Engineer: An aspartate lies among leucines, an isoleucine and a methionine in the mostly helical site on our target, a bacterial carrier domain-containing protein.

The target sequence is: MFQPLDSPQPKQLPRTVEEVVDILFSDLLLRDRVIMATLSEEELDSSVYLALAKSIRKEFGLYNGNDHLIESCRSYLGREYDSFEDPAMVIIKELWRKIRANHHLRLVKA

The starting nanobody is: QLQLVESGGGLVQAGGSMRLSCAASGTDYVYLMGWHRQAPGKQRELVARIVLRITDYDDSVKGRFTISRDNTKNTVYLQMNSLKVEDTAVYYCAAADYRSRSPSENGFDYWGQGTQVTVSS

Predicted structure:
């Protein structure tokens, strides 16, 4: 019997962008992935994704004790992303990129 | 056009429990869902919201209320335990789709009609 996923707090906070992205990716429904795969990077500035960024900060301790995660986010700045990009948005954009990569694989098979 | 339909409200004794439901229908899928409430003579206030599996609660309800979501039905629930008389209010389901550009901290674009919850002593 499938039960709805609850949102239990992780026992230990993830330390890297990749770990957070994997957690968020596993929580997505297929429909969420399809919709996100159609967005441009600019469309990630919507109120929904800004609210997600605030929730990511709270859930994963950005600016509240998770120095490893904030350092991981910062390793993307000035390279893949502008030096002033919000660390929480780094996570969201990396999630978006992962979704697009997986969506492309499914489109090729169809 | 997105429509939100609340159900589950009513009368309950203090200390009791109640579960609200809100079904979103329409052609758009929404990622941000939540609940607000408005007591008589007061401003509408955020109670709880959920984005994916990440939840956020007003301090006055933490530990007593639980928001959850069934994304296969695009339905959000609010489980209210240990109810108090001050929880008496009209409860509104709210949602936003991915196109909203509002800088609003809450960011909700769509609102239900509301359901009355009355907690009697």

Analyst: All structures and binding effects here are computed rather than measured, so they may be mistaken.

Engineer: What happens with phenylalanine in place of the binder's Leu52 and aspartate in place of Ser104, numbering sequentially along each chain?

Analyst: These CDR2 and CDR3 residues have no assignable contacts, since the start lacks a reliable pose. The modelled interaction gets stronger, making this the running best. Phe52 rests against target Leu28, Asp32, Met36 and Leu52, while Asp104 grazes target Leu50. The ring plausibly fills a largely hydrophobic patch, though neither substitution is isolated.

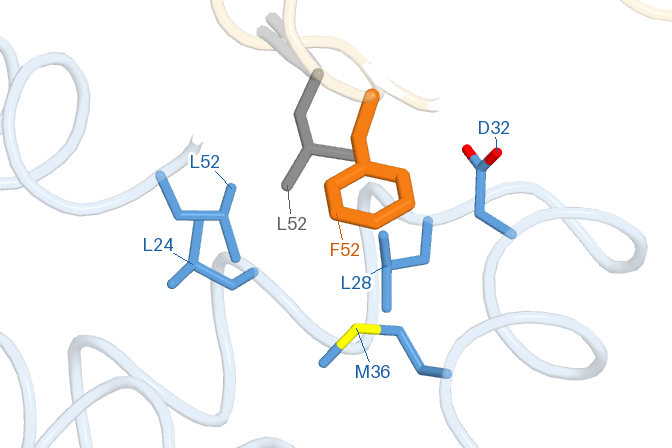
Phenylalanine (orange) in place of binder Leu52 (gray), with target Leu28, Asp32, Met36 and Leu52 (blue). Here and below, any dashes link polar atoms that lie close in one sampled model; the discussion ignores those that don't recur across predictions.

Engineer: And isoleucine in place of Leu32, leucine in place of Arg53 and serine in place of Asp56?

Analyst: Leu32 in CDR1 touches target Ala51. In CDR2, Arg53 meets target Asp27 and Asp56 forms a salt bridge with target Lys58. The modelled interaction gets much weaker, with no dependable pose. Losing complementary charges may contribute.

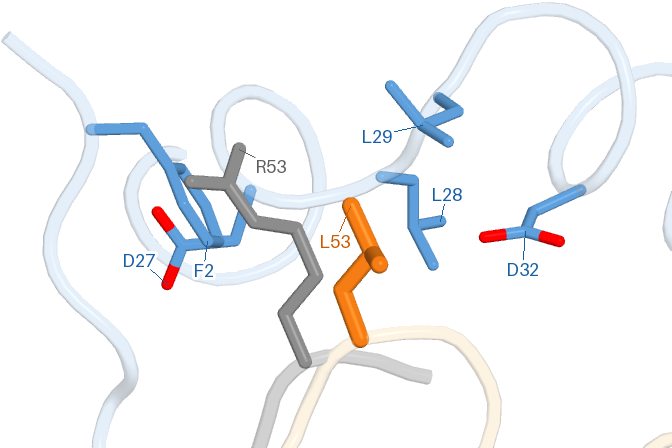
Leucine in place of Arg53, with target Asp27 and Leu28.

Engineer: What about isoleucine in place of Arg49?

Analyst: This CDR2 arginine hydrogen-bonds to target Ser55 and the Ala51 backbone. The substitution is computed to be strongly unfavorable. Placement becomes uncertain, probably because isoleucine's side chain can make neither bond.

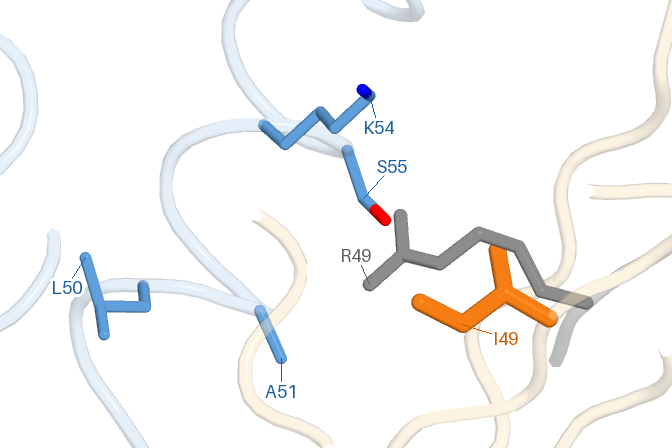
Isoleucine in place of Arg49, with target Ala51 and Ser55.

Engineer: Phenylalanine in place of Tyr31?

Analyst: Tyr31, in CDR1, hydrogen-bonds to target Ser47 and lies against Val48 and Ala51. The modelled interaction gets much stronger, and this becomes the running best. Phe31 keeps the nonpolar contacts, while binder Arg99 gains a hydrogen bond to target Thr38 and contact with Leu39 and Glu43. Removing the hydroxyl may let CDR3 settle closer.

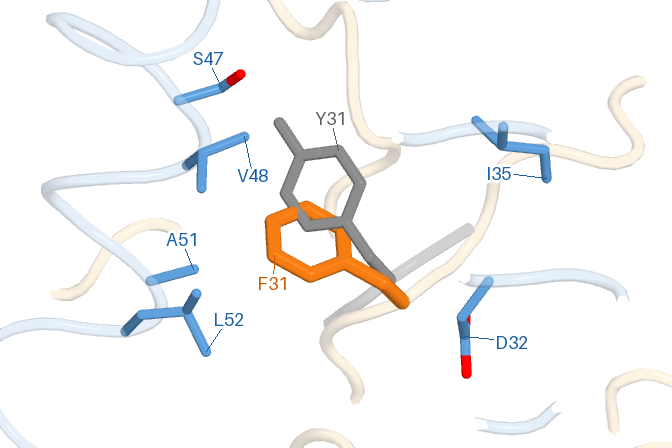
Phenylalanine in place of Tyr31, with target Ser47, Val48 and Ala51.

Engineer: How does valine in place of Asn106 fare?

Analyst: That CDR3 asparagine hydrogen-bonds to target Lys54. Valine is computed to be very unfavorable. No reliable pose remains, perhaps because a hydrocarbon side chain offers the lysine no polar partner.

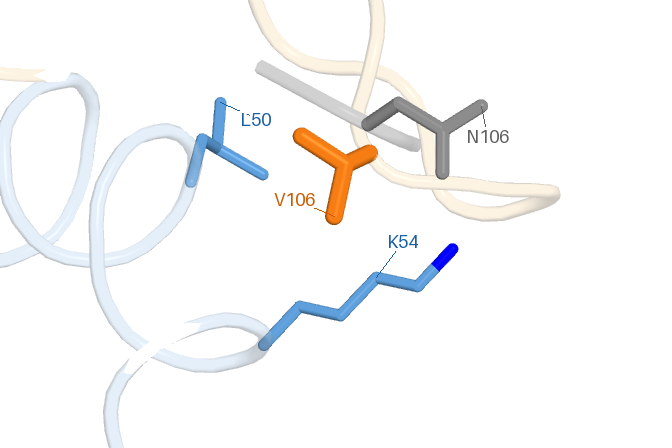
Valine in place of Asn106, with target Leu50 and Lys54.

Engineer: Tyrosine in place of Val51, glutamate in place of Arg53 and threonine in place of Pro103?

Analyst: The originals touch target Leu52, Asp27 and Leu50, respectively. The modelled interaction gets far weaker. The binder shifts, bringing Tyr51 to target Arg74, Phe84, Pro87 and the Glu85 backbone. Glu53 and Thr103 find no steady partners, and contacts with target Ala51 and Ser55 are lost. Added bulk and repulsion from target Asp27 could both matter.

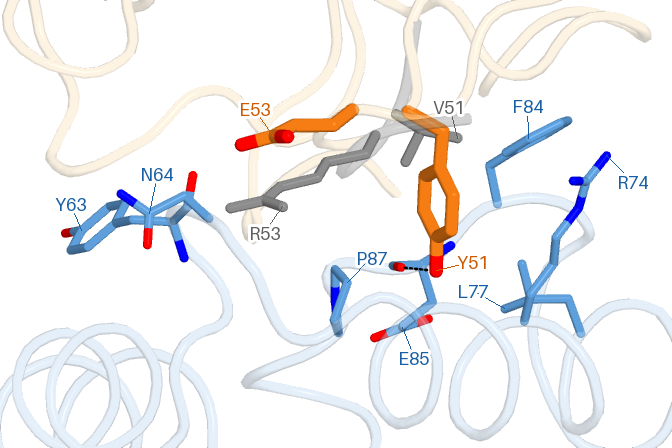
Tyrosine in place of Val51 and glutamate in place of Arg53, overlaid, with target Arg74, Phe84 and Pro87.

Engineer: Leucine in place of Asp28, isoleucine in place of Phe52 and glutamate in place of Asn106?

Analyst: Asp28 brushes target Arg31, Phe52 covers target Leu28, Asp32 and Leu52, and Asn106 bonds to target Lys54. The combination is computed to be highly unfavorable. With no trustworthy pose, the cause is unresolved.

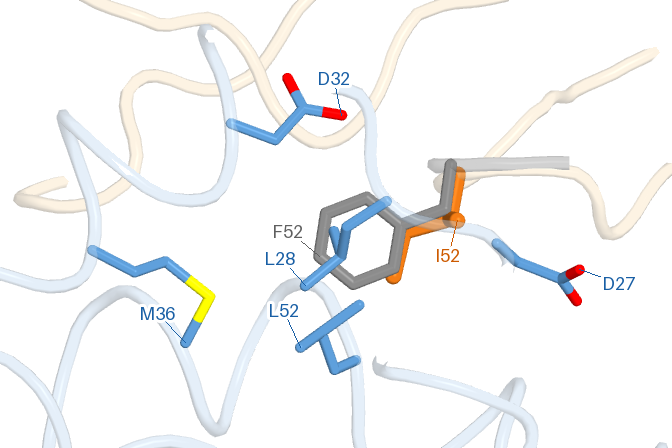
Isoleucine in place of Phe52, with target Leu28, Asp32 and Leu52.

Engineer: Suppose isoleucine in place of Phe52 comes with glutamine in place of Arg49 and asparagine in place of Asp97?

Analyst: Phe52 covers that same patch, Arg49 bonds to target Ala51 and Ser55, and Asp97 grazes target Ser47. The modelled interaction gets weaker. Ile52 touches target Asp27, Leu28 and Leu52, Gln49 keeps only the Ser55 bond, and Asn97 still grazes Ser47. Binder Arg99 also stops packing against target Glu43, so several small losses may add up.

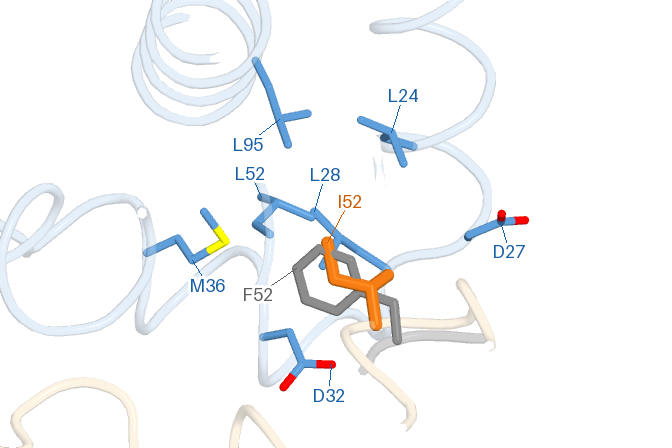
Isoleucine in place of Phe52, with target Asp27, Leu28 and Leu52.

Engineer: Leucine in place of Val51, phenylalanine in place of Tyr98 and leucine in place of Arg99?

Analyst: Val51 touches target Leu52. In CDR3, Tyr98 hydrogen-bonds to target Asp32 and lies across Ile35, Met36 and Leu39, while Arg99 bonds to target Thr38 and pairs with Glu43. This design's modelled interaction is much weaker, and its pose uncertain. Stripping both polar groups from CDR3 is a likely reason.

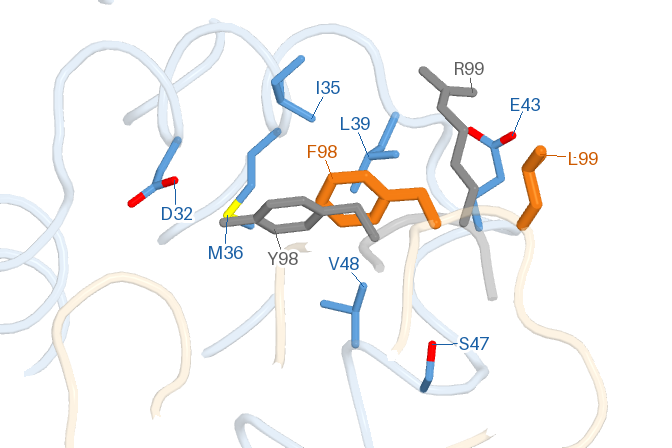
Phenylalanine in place of Tyr98 and leucine in place of Arg99, with target Asp32, Leu39 and Glu43.

Engineer: What of tyrosine in place of Phe31 with glutamine in place of Ile50?

Analyst: Phe31 sits against target Val48 and Ala51, while Ile50 has no lasting target contact. The pair is computed to be unfavorable. Gln50 finds no partner either, Tyr31 bonds to the target's Ser47 backbone, and binder Arg99 loses contacts with target Thr38, Leu39 and Glu43. That again suggests the hydroxyl interferes.

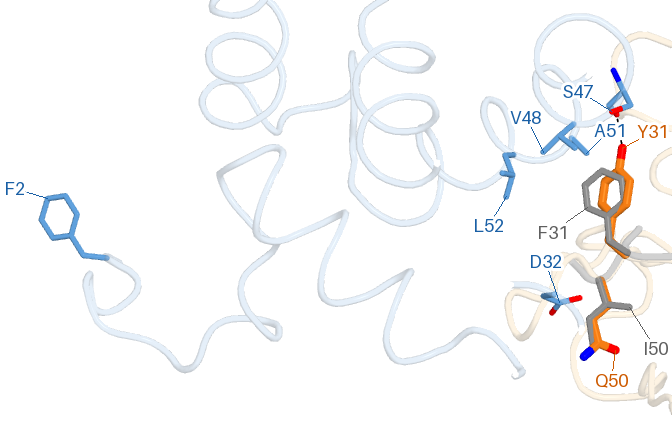
Tyrosine in place of Phe31 and glutamine in place of Ile50, with target Ser47 and Val48.

Engineer: Isoleucine in place of Val51 and tyrosine in place of Phe52?

Analyst: Both originals touch target Leu52, and Phe52 also meets target Leu28 and Asp32. The modelled interaction gets far weaker, with no settled pose. This patch may lack room for an extra carbon or hydroxyl.

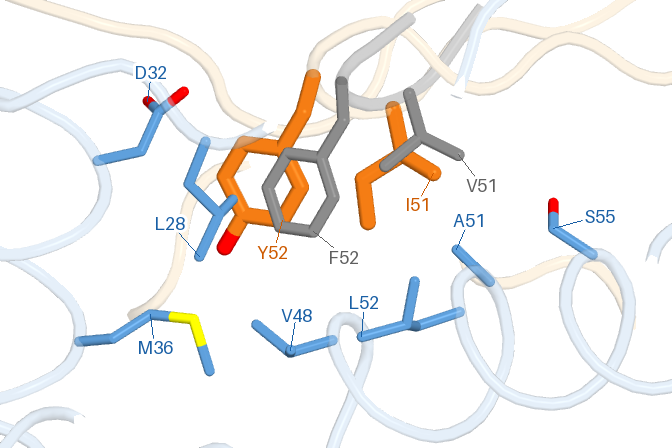
Isoleucine in place of Val51 and tyrosine in place of Phe52, with target Leu28 and Leu52.

Engineer: Tryptophan in place of Asp104?

Analyst: Asp104 only skims target Leu50. The substitution is computed to be strongly unfavorable, leaving placement uncertain. So slight a contact doesn't explain it, although tryptophan's bulk might disturb CDR3.

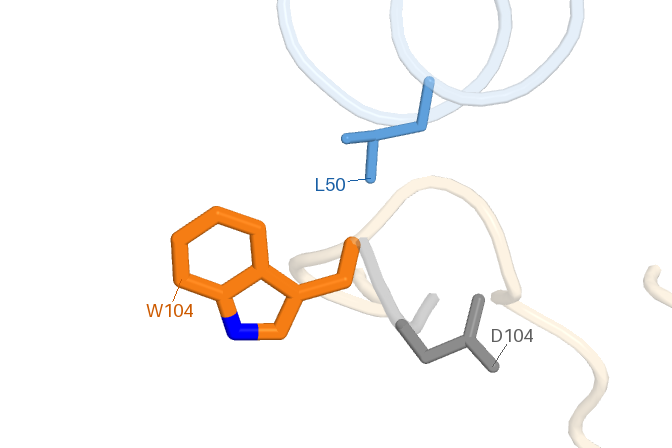
Tryptophan in place of Asp104, with target Leu50.

Engineer: Leucine in place of Phe31, lysine in place of Arg53 and serine in place of Tyr57?

Analyst: Phe31 touches target Val48 and Ala51, Arg53 meets target Asp27, and Tyr57 brushes target Lys58. The modelled interaction gets stronger, and all three enter the running best. Each keeps those contacts, and binder Arg99 adds a bond to the target's Thr38 backbone. That may help, but no single substitution can be credited.

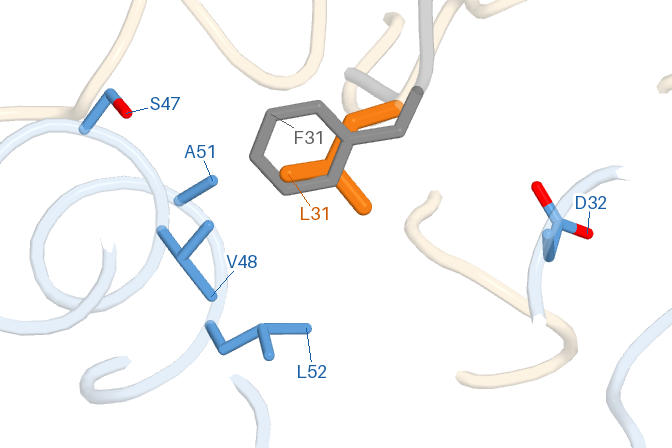
Leucine in place of Phe31, with target Val48 and Ala51.

Engineer: How about lysine in place of Ile54 and histidine in place of Tyr98?

Analyst: Ile54 in CDR2 rests on target Ser55 and Glu59, and Tyr98 spans target Asp32, Ile35, Met36 and Leu39. Together the substitutions are computed to be very unfavorable. Lys54 gains salt bridges to target Asp27 and Glu59, but His98 loses target Asp32 and Met36, and binder Arg99 loses target Thr38 and Leu39. The new charge pairs apparently cannot offset a loosened CDR3.

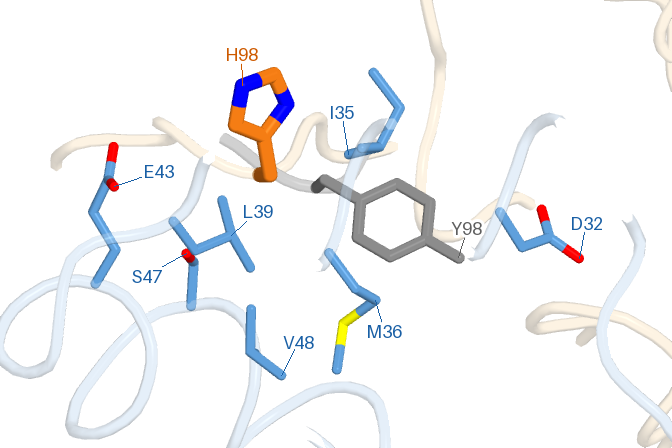
Histidine in place of Tyr98, with target Asp32, Ile35, Met36 and Leu39.

Engineer: Tyrosine in place of Leu31, alone?

Analyst: Leu31 lies against target Val48 and Ala51. The modelled interaction gets much weaker. Tyr31 keeps both contacts and bonds to the target's Ser47 backbone, yet binder Arg99 loses target Thr38 and Leu39. A hydrogen bond gained here seems to cost more elsewhere.

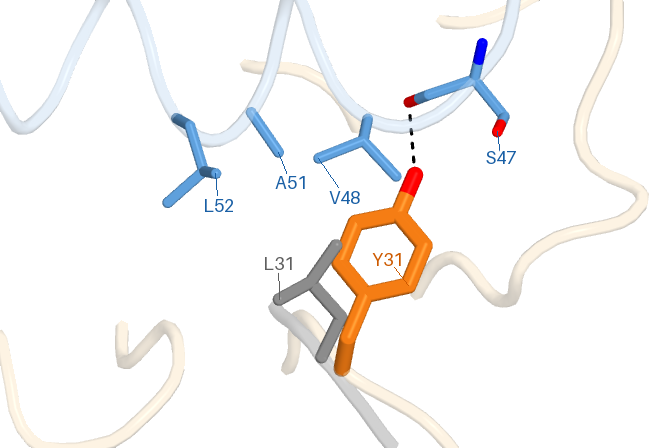
Tyrosine in place of Leu31, with target Ser47, Val48 and Ala51.

Engineer: Glutamate in place of Leu31 and isoleucine in place of Thr55?

Analyst: Leu31 has those same nonpolar partners, while Thr55 in CDR2 has no steady one. This design is computed to be highly unfavorable and lacks a reliable pose. Burying a charge against target Val48 and Ala51 would probably be costly.

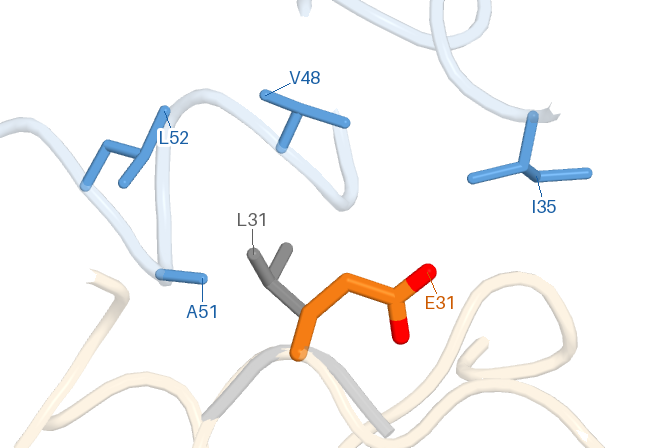
Glutamate in place of Leu31, overlaid, with target Val48 and Ala51.

Engineer: And tyrosine in place of Asp28 with arginine in place of Tyr98?

Analyst: Asp28 grazes target Arg31, and Tyr98 bonds to target Asp32 while covering Ile35, Met36 and Leu39. The modelled interaction gets far weaker. The binder moves, Tyr28 has no stable contact, and Arg98 merely brushes target Thr38. Arginine likely makes a poor replacement for a ring on this hydrophobic surface.

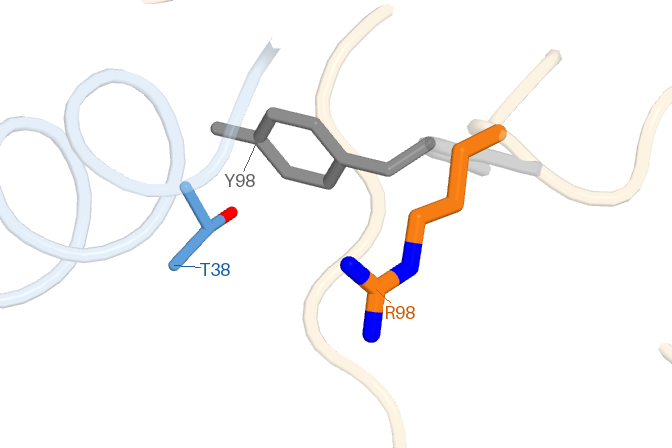
Arginine in place of Tyr98, overlaid, with target Thr38.

Engineer: Which design ranks highest overall?

Analyst: The one carrying Leu31, Phe52, Lys53, Ser57 and Asp104. Its predicted pose is confident, and its modelled interaction is much stronger than the start's.

Its sequence is: QLQLVESGGGLVQAGGSMRLSCAASGTDYVLLMGWHRQAPGKQRELVARIVFKITDSDDSVKGRFTISRDNTKNTVYLQMNSLKVEDTAVYYCAAADYRSRSPDENGFDYWGQGTQVTVSS

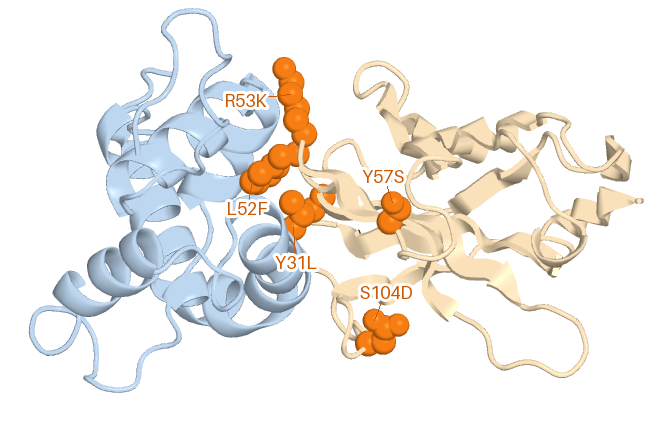
The whole complex, target pale blue and binder pale orange, with side chains that differ from the start as orange spheres.

Engineer: So what does this target want from a binder?

Analyst: The predictions favor a nonpolar center: leucine or phenylalanine at binder position 31 against target Val48 and Ala51, Val51 against target Leu52, and Phe52 against target Leu28 and Leu52. Binder Tyr98 supplies both a ring for target Ile35, Met36 and Leu39 and a hydroxyl for Asp32.

Around that center they favor matched polar groups: Arg49 for target Ser55 and the Ala51 backbone, lysine or arginine at 53 near target Asp27, Asp56 for target Lys58, and Arg99 for target Thr38 and Glu43. Several of these preferences rest on combined substitutions.

The clearest things to avoid in the binder are tyrosine at 31, isoleucine at 49, tryptophan at 104 and valine at 106. More broadly, the predictions disfavor new polar contacts that come at the expense of those made by Tyr98 and Arg99.